A helical minibinder against a lipoyl-binding domain

The target is a lipoyl-binding domain-containing protein from Betaproteobacteria: MAHFVASPAAHAGEEESEGGKLTAAMPGKVNAVLAKAGETVSKDAPLMVMEAMKMKHAINAPGDGTSSEIFYGVGDQVQEGAPLLTFEAAAV

The starting binder has 74 residues: PSPAARREARIARLRRLLGILEELLRLVPQWMEESAAESESPEEREEARRAYRAQYRDFFAKYERTRAELEALQ

The two are predicted to dock like this:
């Protein structure tokens, strides 16, 4: 049975956070790190930009909140599933 | 938190978002030129330029909306 069919309704990084981690959906290289630990951002704020498939794609904040730990820097190669950063949703 | 505290927190988040978008608006043109220089064919080059121009427009539209929202709060 093929398991590579994308989950068409869900994005792994936003819905499958493991302790609040955003993960890489595919292999790529980090081209920009916009997130800074401790800074509060609004939903959909670009946190990191990666190059995959010859195109640069933003990894966006899944909600209002704070990035708490960033695991990669500009120039790093990451694999599918790699934890990119932790994100703490704003408490209300 | 008080209504004033919630408003100030939102203002801070929007200012940070503007800063992020300003940085990206500087980076996208650089990425477009890098991609064009590394393209293997004229077709690949044109596709890349089209994609980066669309990305720039999207970030700029978000920048404009964010700036307007911030102005309305101040």

The site combines strand residues of the target, including V49, E39 and M55 through A58, with loop residues such as L34, D44 and P46. The binder's first helix lays L17, I20, L24 and W31 against largely nonpolar surface, while its R13 and R16 form salt bridges with target D64 and E39. Its second helix meets the target around K54, M55, K56 and D44. Every structure and outcome here is computed, and none has been confirmed by experiment. Each mutant is made from, and compared with, the best design so far, called the incumbent.

For the R13T mutant, we'd expect binding to be much weaker than that of the starting design. Binder R13 lies along target T40, V41 and S42 and pairs with D64. The short, neutral threonine keeps only V41 and S42, and the salt bridge from binder E44 to target K54 also disappears. Lost reach may matter as much as lost charge.

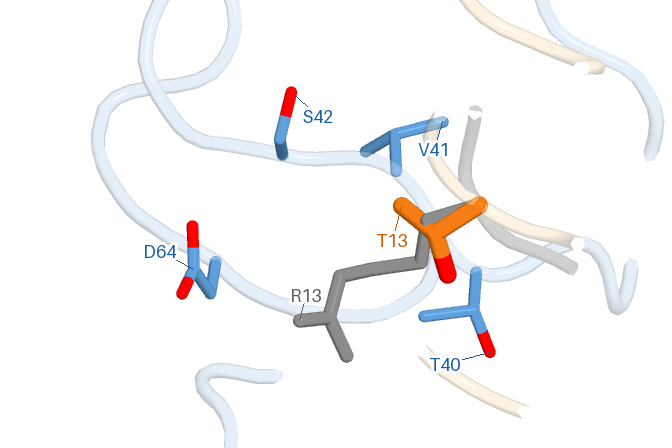
R13T beside target T40, V41, S42 and D64, with the old side chain gray, the new one orange and target residues blue. Here and below, any dashes link polar atoms that lie close in one sampled model; the description keeps to bonds found in a majority of the models.

On this prediction, I20L with K62T would make binding weaker. In the first helix, isoleucine touches target L34 and P46, whereas leucine, branching farther from the backbone, touches only P46. In the second, threonine loses the lysine's hydrogen bond to the target D44 backbone and only grazes that residue. Either loss could be responsible, and a new salt bridge from binder R10 to target D64 does not compensate.

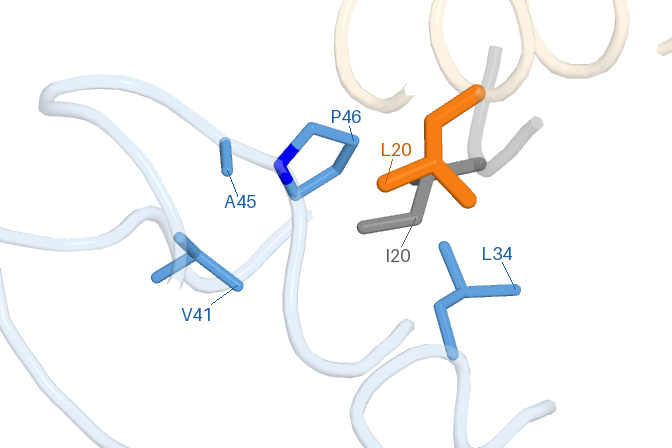
I20L with target L34, V41, A45 and P46.

What R16H does to predicted binding is reduce it sharply. The arginine pairs with target E39 and hydrogen-bonds to the L34 backbone. Histidine is shorter and mostly uncharged, so it probably cannot fill that role, but the mutant has no reliable modelled placement from which to read contacts.

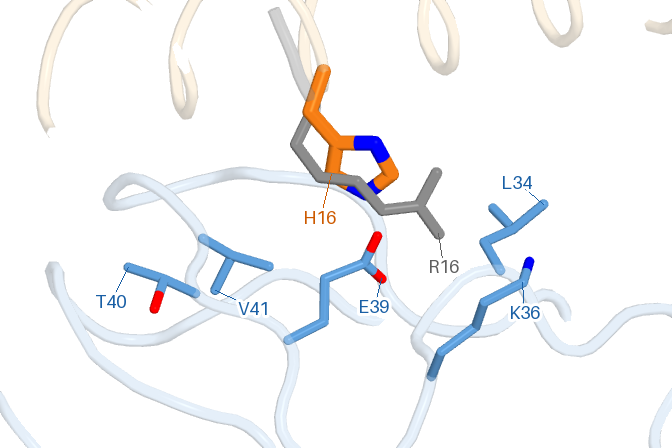
R16H near target L34, K36 and E39.

With L24Q, we'd expect binding to fall far below the incumbent's. Binder L24 rests on target L34 and P46, a nonpolar patch where an amide would give up water for little return. This explanation rests on chemistry, since the mutant's position on the target is again uncertain.

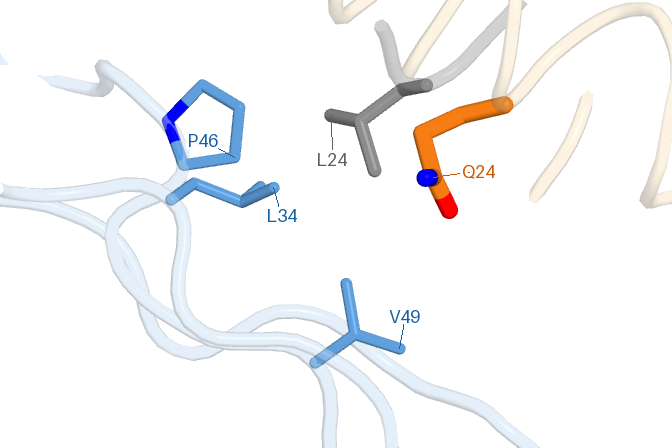
L24Q near target L34, P46 and V49.

A51H, on this prediction, would make binding stronger, and the mutant becomes the incumbent. In the second helix, alanine touches only target M55. Histidine keeps that contact, reaches H57 and hydrogen-bonds to the K56 backbone, so its polar ring seems to suit this exposed strand. Binder L21 and F59 also settle against target P46 and A58, respectively. Binder R13 loses its salt bridge to target D64, which is evidently dispensable in this arrangement.

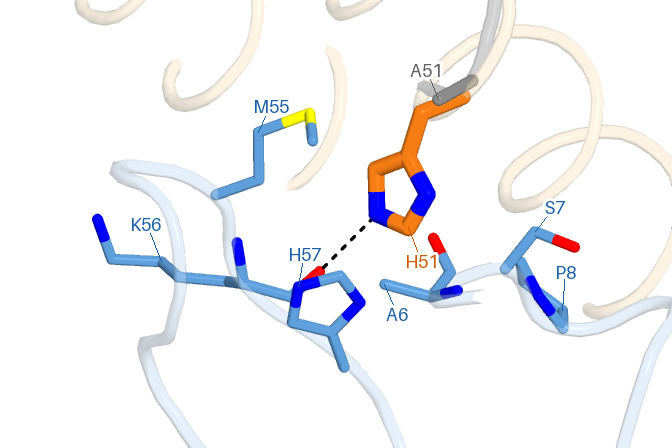
A51H beside target M55, K56 and H57, with the old binder laid onto the new pose.

The predicted effect of H51V is to reduce binding greatly. Valine still meets target M55, but it cannot hydrogen-bond through its side chain, and both the K56 bond and the H57 contact go. Nonpolar contact with the methionine alone appears insufficient to replace histidine.

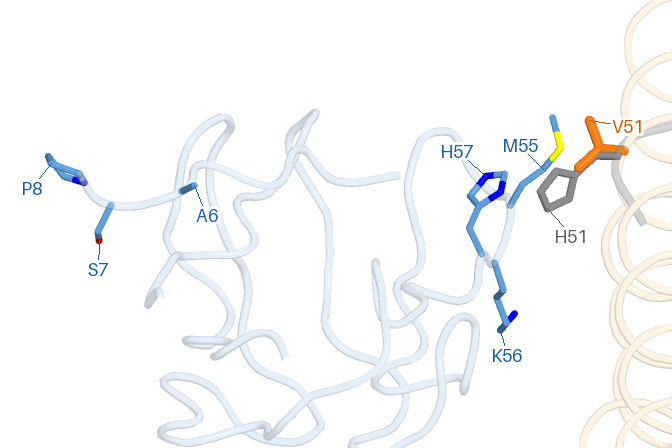
H51V beside target M55, K56 and H57.

For R13Q with H51S, we'd expect much weaker binding than the incumbent's. Glutamine keeps target T40 and adds S42, but serine makes no lasting contact with the target. The binder shifts, and its Y52 loses target M55 and a hydrogen bond to the K56 backbone. Removing the histidine is a plausible cause, though the mutations are not tested separately.

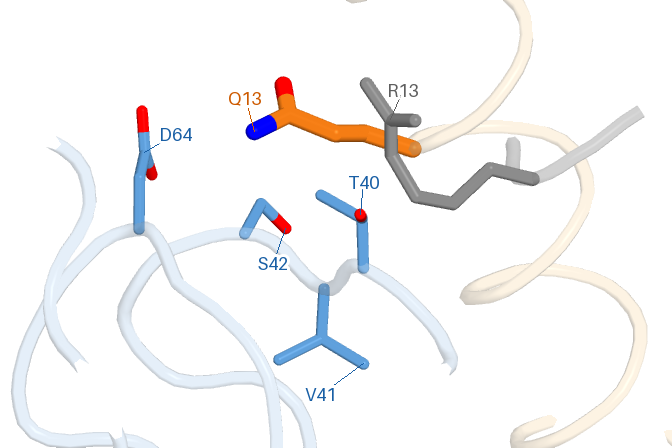
R13Q with target T40, V41, S42 and D64.

Together, L21R and L24M would make predicted binding far weaker. Both binder leucines lie against target P46, and both replacements leave it: arginine hydrogen-bonds to the D44 backbone and methionine moves to V49. Binder H51 and Y52 also lose packing in the other helix. The new contacts seem a poor exchange for covering the proline ring, although neither mutation can be singled out.

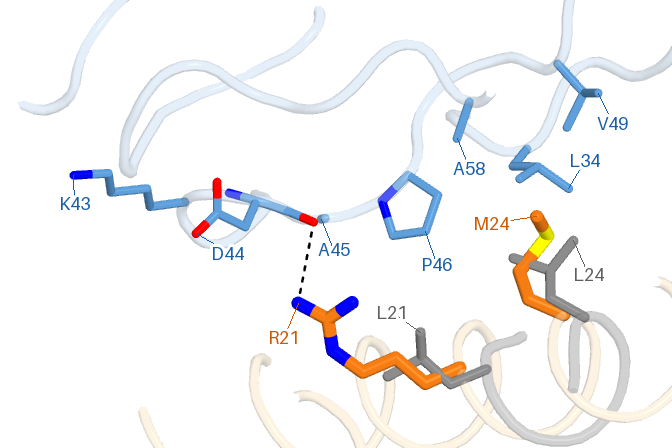
L21R and L24M around target D44, P46 and V49.

What F59N does to modelled binding is reduce it severely. The phenylalanine, in the second helix, covers target P46 and A58, while the smaller, polar asparagine finds no stable partner on the target. The binder's E44 bridge to target K54 also lapses. This single mutation suggests that the patch needs a substantial nonpolar side chain.

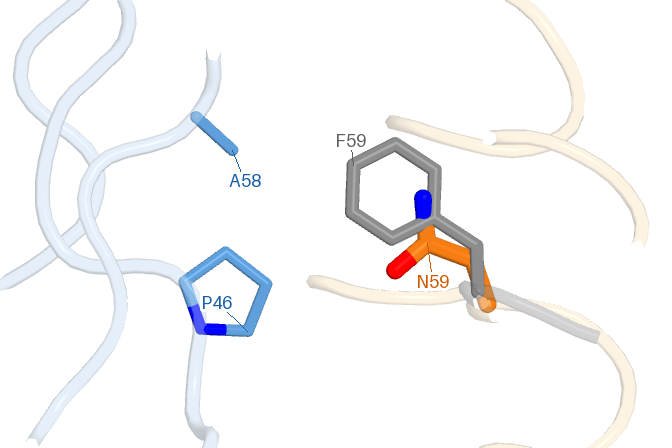
F59N beside target P46 and A58.

For R16K with R65Y, we'd expect binding on par with the incumbent's, and neither mutation is kept. Lysine preserves the salt bridge to target E39 while giving up the hydrogen bond to L34 and the packing around it. Binder R65 only brushes target D44, and tyrosine has no consistent contact. Unless the effects cancel, a long, positive side chain appears to be enough at position 16.

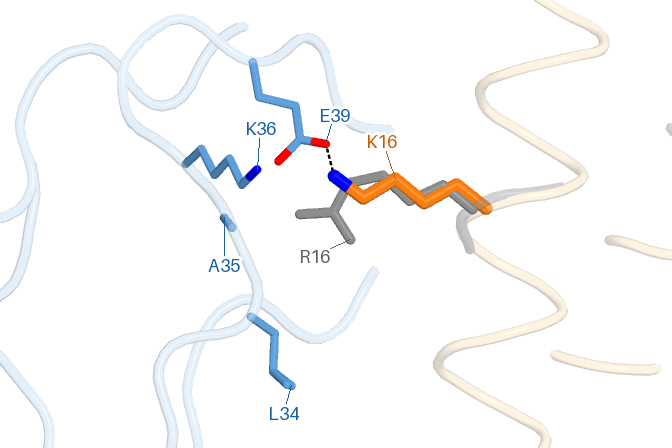
R16K near target L34, K36 and E39.

On this prediction, H51Y with D58N would weaken binding. Tyrosine retains target M55 and the hydrogen bond to K56 but misses H57. Binder position 58 stays clear of the target with either residue, while binder K62 loses target D44. Of the residues tried at position 51, only histidine engages H57, which may explain its advantage, though D58N could contribute here.

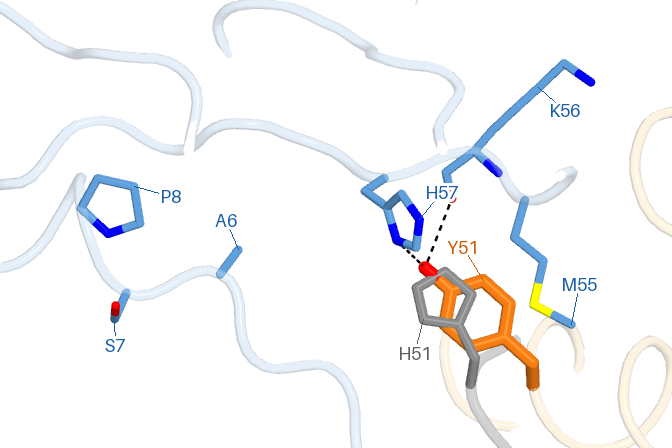
H51Y beside target M55, K56 and H57.

A48V does essentially nothing to predicted binding, and the incumbent stays. Valine turns the alanine's glancing contact with target M55 into real packing, and hydrogen bonds appear from binder S35 to the target K54 backbone and from binder K62 to target N60. The contacts do not explain why these additions bring no gain.

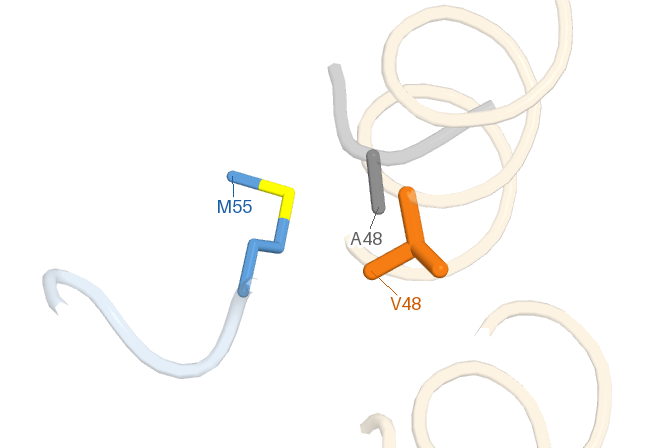
A48V next to target M55.

For Q30R with T66R, we'd expect binding to be stronger than the incumbent's, and both mutations are carried forward. Binder position 30 has no persistent target contact before or after. Late in the second helix, T66 has none either, but the longer arginine reaches the backbone of target K43 and forms a hydrogen bond. That bond is the visible candidate for the gain, though Q30R could act indirectly, through the helix or the overall charge.

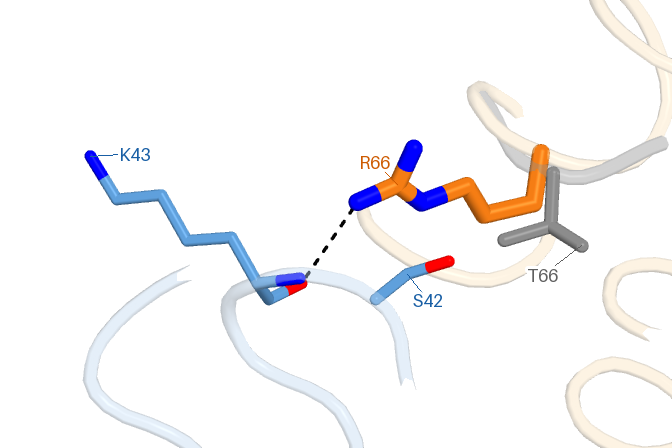
T66R near target S42 and K43.

Y52F would make binding much weaker on this prediction. The tyrosine lies against target M55 and hydrogen-bonds to the K56 backbone. Phenylalanine, lacking the hydroxyl, keeps neither interaction and simply leans on K56. Binder E34 also loses its salt bridge to target K56, and binder H51 loses target H57, suggesting that the hydroxyl helps hold this whole region in register.

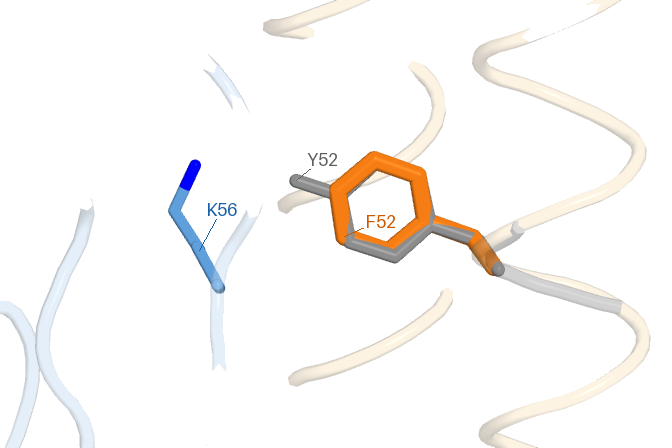
Y52F beside target K56, with the old binder laid onto the new pose.

What R16E with A48T does to expected binding is reduce it heavily. Glutamate replaces the salt bridge to target E39 with a close approach of negative charges, while threonine, like alanine, only skims target M55. Repulsion is the likelier cause and fits the histidine and lysine mutants at position 16, but A48T is not tested alone.

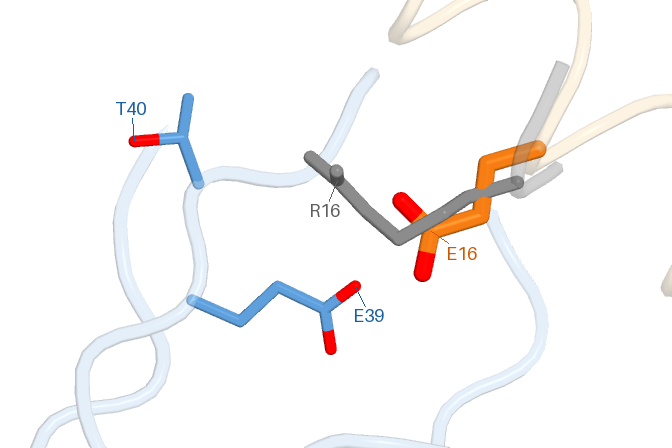
R16E near target E39 and T40.

For K62R, we'd expect binding about equal to the incumbent's, so the lysine stays. Arginine keeps the packing against target D44 and adds hydrogen bonds to the D44 backbone and to N60. Either long, basic residue seems to suit this acidic spot, and the extra bonds bring no evident benefit.

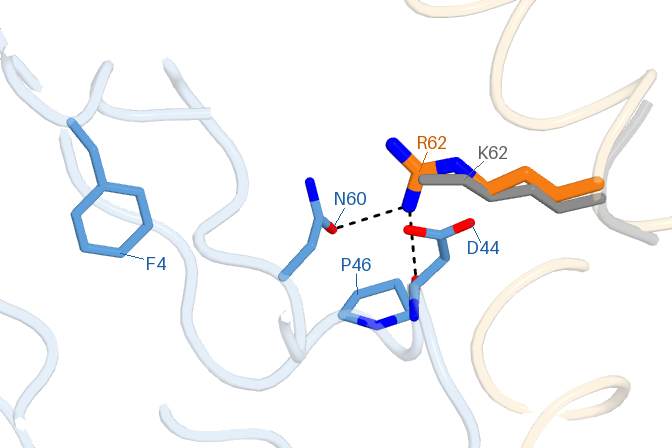
K62R with target D44, P46 and N60.

The best design overall carries Q30R, A51H and T66R, has a confidently modelled interface and is predicted to bind more strongly than the starting design: PSPAARREARIARLRRLLGILEELLRLVPRWMEESAAESESPEEREEARRHYRAQYRDFFAKYERRRAELEALQ

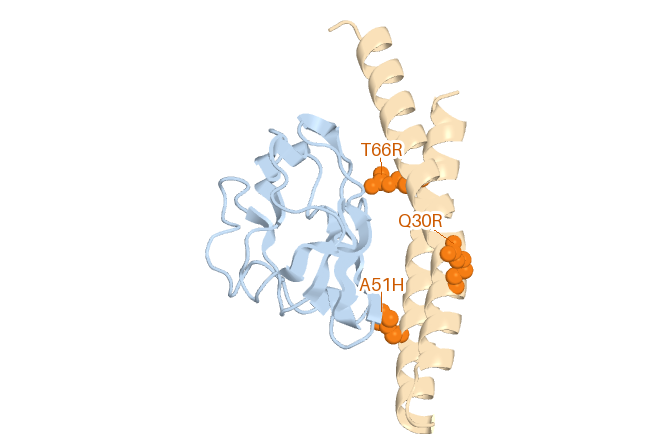
The whole final complex, with the target pale blue, the binder pale orange and side chains that differ from the start as orange spheres.

The predictions favor a binder that covers the target's L34, P46 and A58 with nonpolar side chains, here I20, L21, L24 and F59. Single polar substitutions at binder positions 24 and 59 are especially costly. Along target M55, K56 and H57, they favor rings that both pack and hydrogen-bond to the backbone: histidine at binder position 51 and tyrosine at 52, where valine and phenylalanine, respectively, are poor substitutes.

Around that core, the predictions favor long, positive side chains: arginine or probably lysine at binder position 16 facing target E39, either at 62 beside target D44, and arginine at 66 reaching the target K43 backbone, though its benefit is seen only alongside Q30R. They argue against shortening binder R13 to threonine, placing an acid opposite target E39, or trading the cover over target P46 for contacts elsewhere. Added contacts at binder positions 48 and 62 do not in themselves improve predicted binding.